User: The target is a DUF3168 domain-containing protein from Rhizomicrobium.

Target sequence: MTAPSWALQRAIFAALSADAAVTALIGTRIYDGVPAAAPLPYLVLGESEERDASSDTPATRHALRLTIWSRGGGTREVKEIAGAVIAVLHGAALTLSGHRLIDLAFTSAEYGRQSNGTATRAVLRFSAFTEPF

Starting binder: QKFVSYEEVKDMNPEEIKAFFKGAFEAMAENGESLAALQQLHRQANQAVHRYGKEKGLSEKEFLDIKRLVERERDETAAKLSQ

Folding the sequences together gives this model.
């Protein structure tokens, strides 16, 4: 049986990889493990927390963190990428292996710059609820 | 196009909001709407349910109960429109 966190991660990867607005901005640069010297911009996924959310039926709450790294010189690019990612994921009907996605919602974004000025960063947080089927 | 909104459900109880959305998805299936219209209805329903849950202070269990209905209806409608 596929773990719910892995099923969700694969579905998010697939949804982002298939979206024209996202791929126009970052190409195929969606990573769980970032390659050495990866070109900017790129998106990192895979960081999450799970909590039991069972009541009458089994359920899992997920807290997800997606990180976008973008070129320095301003925050426009990272904010455009974040907007495209949020548009894909918030409220999405994703297909998960062995699980049903009950809810996927954007909760927060934090934007910042590396102290050395070479990159900008967005940290996007999502909540999700899944149940086995 | 606007199919549903929070303003339509803000004074409903949880059983009424579930019946409202069930009716909205069923009507879409009966009318043979596009899958694009279904996506828009689903997005609008999610926005309304999230706001409803926040404004009414729903427990996690109550929120998930409504969301399970919405997701089941969306899936059933998608299947009917794809036949």
């Amino acid at each position: 049986m596929t773990a719910p966190s892995w099923a969700l991660q694969r579905a998010i990867f697939a949804a982002l990889s298939a979206d024209a607005a996202v791929t126009a901005l970052i190409g195929t640069r969606i990573y769980d493990g970032v390659p050495a010297a990866a070109p900017l911009p790129y998106l990192v996924l895979g960081e999450s927390e799970e909590r039991d959310a069972s009541s009458d039926t089994p359920a899992t709450r997920h807290a997800l963190r997606l990180t976008i790294w973008s070129r320095g010189g301003g925050t426009r690019e990272v904010k455009e990428i974040a907007g495209a990612v949020i548009a894909v994921l918030h409220g999405a009907a994703l297909t998960l292996s062995g699980h049903r996605l009950i809810d996927l919602a954007f909760t927060s974004a934090e934007y910042g710059r590396q102290s050395n000025g070479t990159a900008t960063r967005a940290v996007l947080r999502f909540s999700a609820f899944t149940e086995p089927f | 196009q606007k199919f549903v909104s929070y303003e339509e459900v803000k004074d409903m109880n949880p059983e009424e909001i579930k019946a409202f959305f069930k009716g909205a998805f069923e009507a879409m299936a009966e009318n043979g709407e596009s899958l694009a219209a279904l996506q828009q209805l689903h997005r609008q329903a999610n926005q309304a349910v999230h706001r409803y849950g926040k404004e009414k202070g729903l427990s996690e269990k109550e929120f998930l109960d409504i969301k399970r209905l919405v997701e089941r209806e969306r899936d059933e409608t998608a299947a009917k429109l794809s036949q």

All structures and binding effects here are computed, not measured.

Binder Asp75 forms a salt bridge with target Arg100. Does D75E gain or lose affinity?

Expert: It gains predicted affinity. Glu75 keeps the bridge, and its extra length may make Arg100 easier to reach. This design becomes the reference, on which further changes are made.

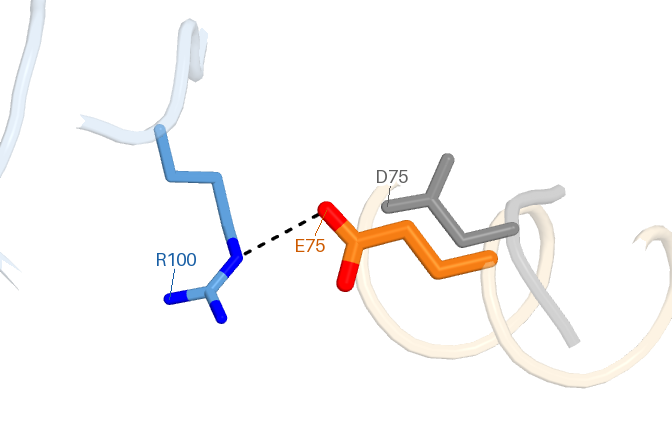
D75E beside target Arg100, with the old side chain gray, the new one orange and target residues blue. These views use one predicted model apiece and draw its polar contacts as dashes; some don't hold up in repeat predictions, and the text doesn't count them.

User: Binder Arg68 hydrogen-bonds to target Thr57, touches Ile102 and pairs with Glu131. Explain what R68Y does to binding.

Expert: It greatly impairs predicted binding. Tyr68 lies against target Ile102 and Phe129 and hydrogen-bonds to Glu131, but a neutral ring apparently cannot replace the salt bridge and the Thr57 bond.

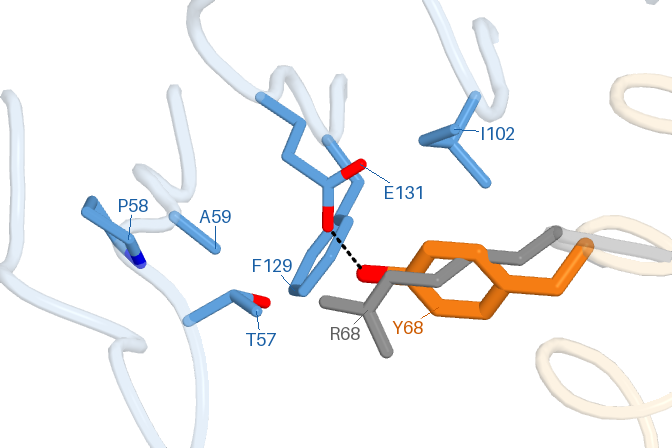
R68Y among target Thr57, Ile102, Phe129 and Glu131.

User: Does R68W, replacing that same arginine, outperform the reference?

Expert: No, it is predicted to underperform badly. Trp68 keeps only the contact with target Ile102, and binder Lys61 loses its bridge to target Asp56. Bulk seems a poor substitute for charge.

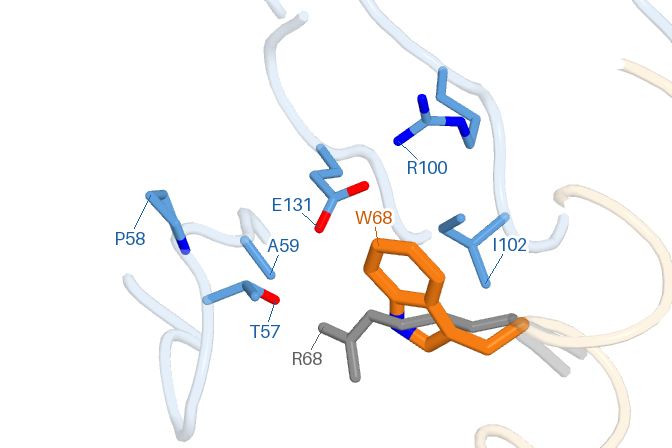
R68W near target Thr57, Ile102 and Glu131.

User: Binder Lys67 rests against target Ile102 and Asp103, bonding to the former's backbone and pairing with the latter's charge. Does K67N+R68E, which also removes the arginine, gain or lose affinity?

Expert: It loses heavily in the prediction, with no reliable bound arrangement. Glu68 may repel target Glu131, but this design cannot separate the changes.

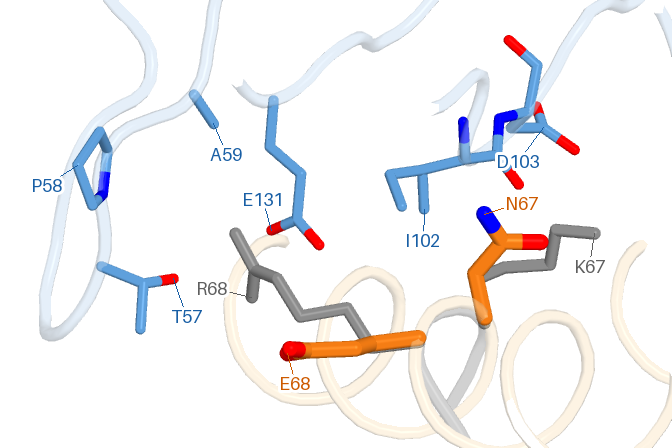
K67N+R68E laid onto the earlier pose, near target Ile102, Asp103 and Glu131.

User: Explain what K67R alone does at that lysine's site.

Expert: It impairs modelled binding. Arg67 makes the same contacts as lysine, so they do not explain the loss.

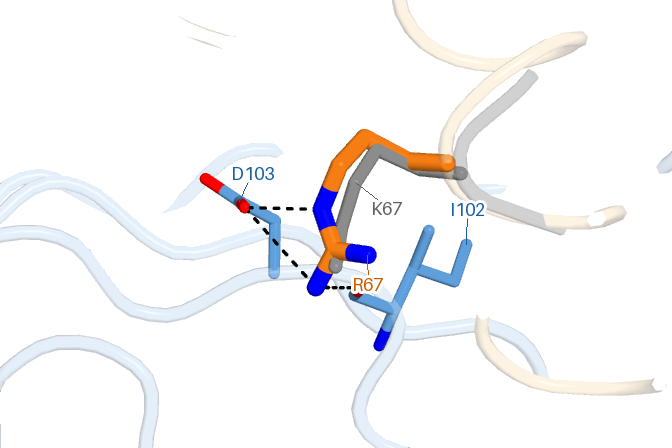
K67R beside target Ile102 and Asp103.

User: Binder Lys61 touches target Ser55 and bridges to Asp56, while binder Glu71 touches target Ile102. Does K61A+E71I outperform the reference?

Expert: No, its computed binding is far weaker. Ala61 has no lasting contact, while Ile71 still meets Ile102. The binder shifts, and its Arg68 loses the bond to target Thr57. Either change could be responsible.

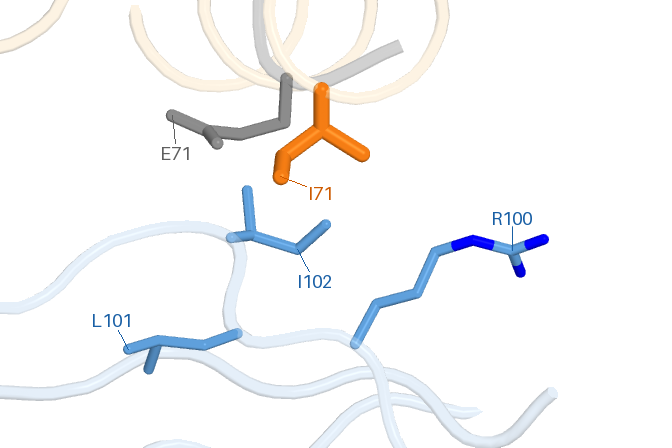
E71I near target Arg100, Leu101 and Ile102.

User: Binder Leu64 sits against target Phe129. Does L64F gain or lose affinity?

Expert: Neither, by prediction, so leucine stays. Phe64 additionally reaches target Ala59 and Ile102, but hydrogen bonds to target Gly91 and Thr57 disappear, and binder Asp65 nears the like-charged target Asp56. These effects may cancel.

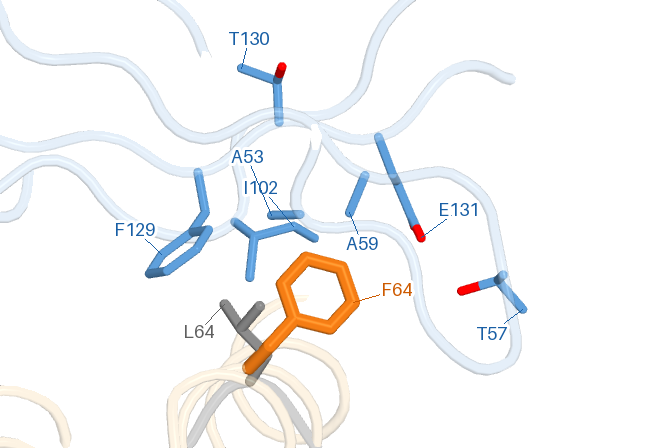
L64F among target Ala59, Ile102 and Phe129.

User: Binder Arg43 bonds to the backbone of target His90, and binder Lys61 pairs with target Asp56. Explain what R43K+K61A does.

Expert: It leaves predicted binding about unchanged and is not kept. Lys43 has no stable partner, and Ala61 only grazes target Ser55. Both original interactions look dispensable, which casts suspicion on E71I in the earlier pair.

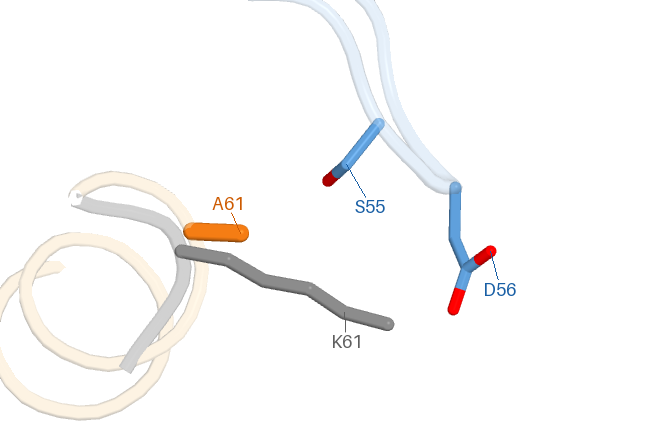
K61A beside target Ser55 and Asp56.

User: Does R68E alone, reversing the charge that faces target Glu131, outperform the reference?

Expert: No, it is expected to bind far worse, and no dependable complex emerges. Replacing attraction with repulsion is the likely cause, and the damage does not require K67N.

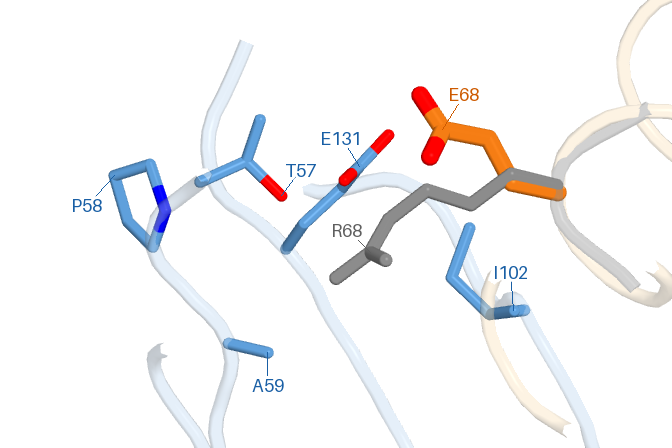
R68E laid onto the earlier pose, near target Thr57, Ile102 and Glu131.

User: Binder Asn46 bonds to the backbone of target Gly91, and binder Glu71 meets target Ile102. Does N46Q+E71I gain or lose affinity?

Expert: It loses much predicted affinity. Gln46 merely brushes Gly91 and Ile102, while Ile71 stays against Ile102. Binder His50 and Lys67 lose their hydrogen bonds to target Asp103 and Ile102, respectively. That suggests a poorer fit, though neither change is isolated.

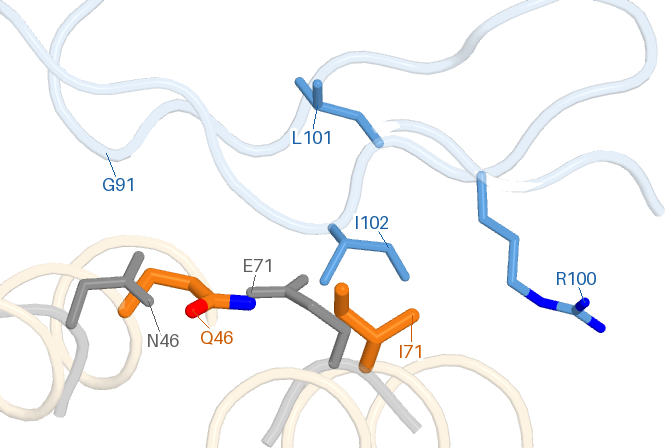
N46Q+E71I near target Gly91, Arg100 and Ile102.

User: Binder Glu60 lies against target Phe129. Explain what R43Y+E60R does, given that it also replaces the arginine bonded to target His90.

Expert: It sharply impairs computed binding. Tyr43 finds no lasting contact, and Arg60 keeps Phe129 but sits near target Arg61. Since losing the His90 bond is tolerated in R43K+K61A, repulsion is a plausible cause, though tyrosine may contribute.

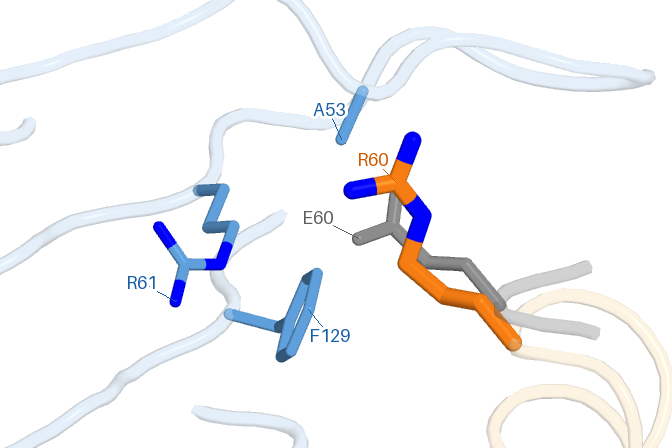
E60R near target Ala53, Arg61 and Phe129.

User: Does E71W, replacing the glutamate beside target Ile102, outperform the reference?

Expert: No, it underperforms in the prediction. Trp71 spans target Arg100, Leu101 and Ile102 and bonds to the Leu101 backbone. However, the binder moves, losing its bridge to target Asp56 and its bond to Thr57. The large ring may gain contacts at its neighbours' expense.

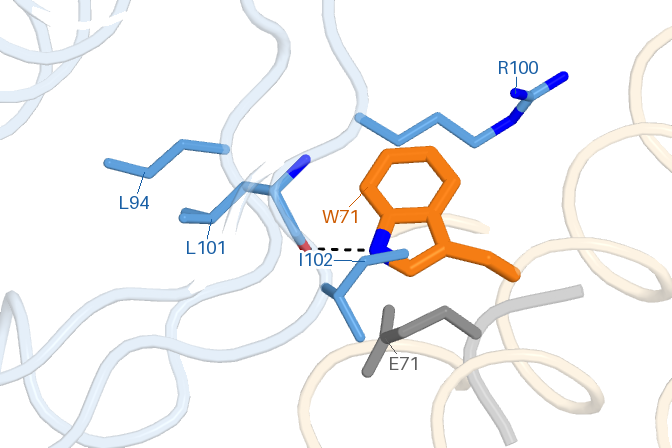
E71W against target Arg100, Leu101 and Ile102.

User: Binder His42 touches target Ala93, and binder Arg68 pairs with target Glu131. Does H42F+R68M gain or lose affinity?

Expert: Predicted affinity falls steeply. Phe42 still touches Ala93, while Met68 retains only target Ile102. The loss fits a need for arginine's polar tip, although H42F may share the blame.

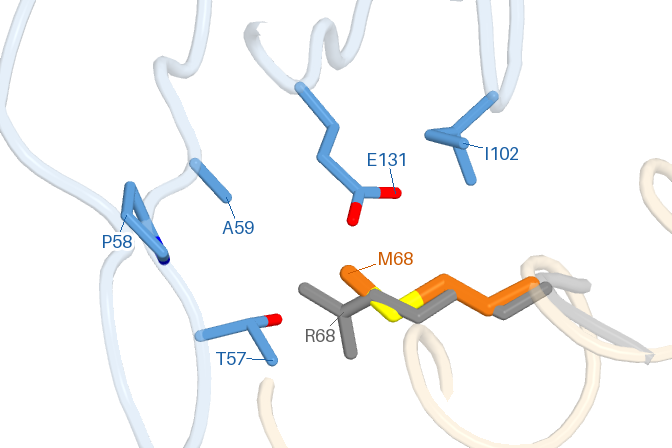
R68M near target Thr57, Ile102 and Glu131.

User: Explain what L64Y does where leucine meets target Phe129.

Expert: It leaves modelled binding much the same, so the reference stands. Tyr64 adds contacts with target Ala59 and Ile102 and a hydrogen bond to Glu131, perhaps offset by binder Arg68 losing its bond to target Thr57.

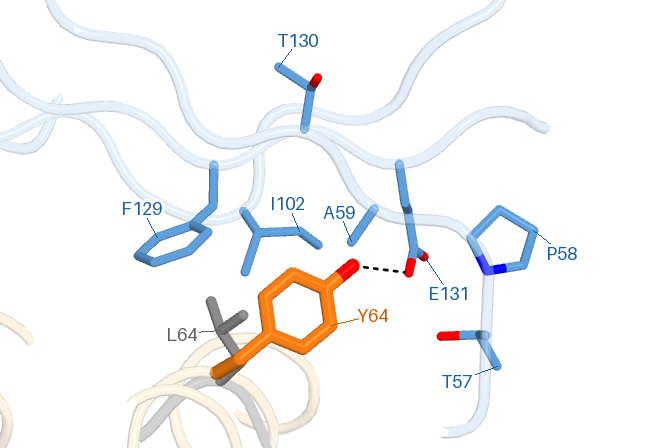
L64Y among target Ala59, Ile102, Phe129 and Glu131.

User: Binder Gln47 has no consistent partner, while binder Lys67 bonds to target Ile102 and pairs with Asp103. Does Q47D+K67L outperform the reference?

Expert: Yes, it is predicted to bind far better and becomes the reference. Asp47 hydrogen-bonds to target His90, and Leu67 rests against Asp103 without a salt bridge. Binder His42 and Arg68 gain bonds to the backbones of target Gly91 and Pro58, respectively, while binder Asn46 loses its bond to Gly91. The helices may sit more favorably, but neither change can be credited alone.

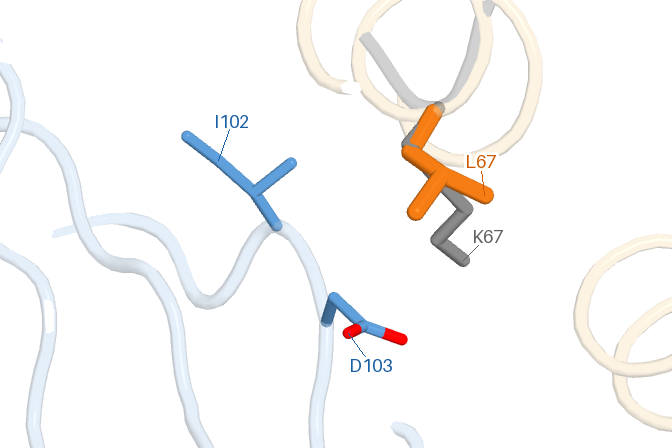
K67L beside target Ile102 and Asp103.

User: Binder Leu67 now touches target Asp103, and binder Arg68 engages target Thr57, Pro58, Ile102 and Glu131. Does L67Y+R68L gain or lose affinity?

Expert: It loses a great deal of predicted affinity, and its placement is too uncertain to read contacts from. Removing the arginine probably matters, though Tyr67 may also fit poorly.

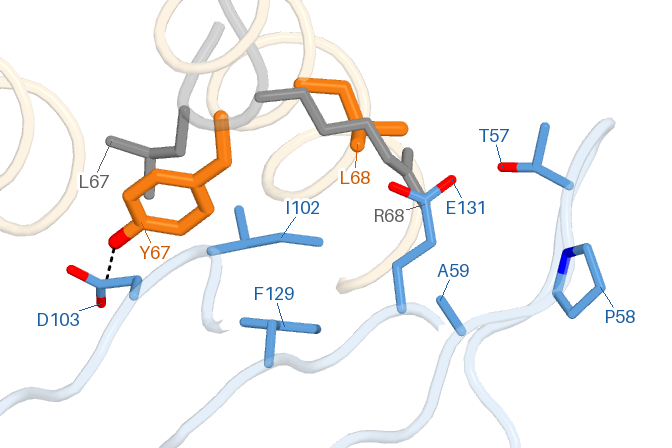
L67Y+R68L laid onto the earlier pose, near target Thr57, Ile102, Asp103 and Glu131.

User: Which design is best overall?

Expert: The one carrying Q47D+K67L+D75E, which has a confidently modelled interface and far better predicted binding than the start.

Final binder: QKFVSYEEVKDMNPEEIKAFFKGAFEAMAENGESLAALQQLHRQANDAVHRYGKEKGLSEKEFLDILRLVEREREETAAKLSQ

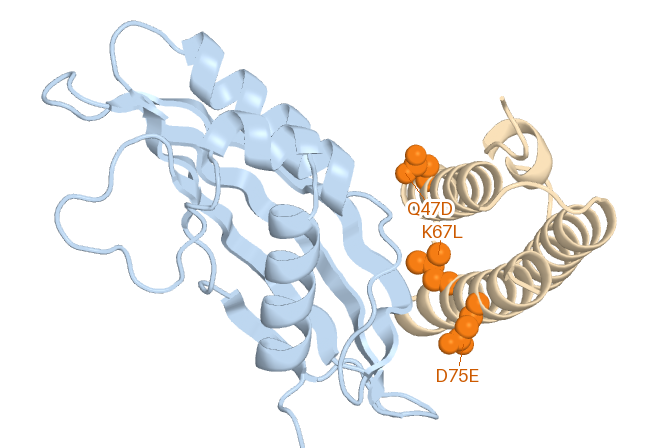
The final complex, with the target pale blue, the binder pale orange and the Q47D+K67L+D75E side chains as orange spheres.

User: What does this target want from a binder?

Expert: Above all, the predictions favor arginine at binder position 68, on the fourth helix, where it pairs with target Glu131 and bonds to Thr57 and the Pro58 backbone. Every design replacing it fares far worse. Position 64 suits a hydrophobic side chain against target Phe129 and Ile102, with no clear gain from aromatic rings. Glutamate is favored over aspartate at 75, although its bridge to target Arg100 is absent from the final model.

On the third helix, binder His42, Arg43, Asp47 and His50 supply hydrogen bonds around target His90, Gly91 and Asp103, though Arg43 appears replaceable. Binder Asp47 and Leu67 are favored as a pair, so position 67 need not be charged.

The predictions argue against acidic or aromatic residues at 68, arginine at 67 and tryptophan at 71. Less certainly, because they appear only alongside other changes, isoleucine at 71 and a positive charge at 60 are also best avoided.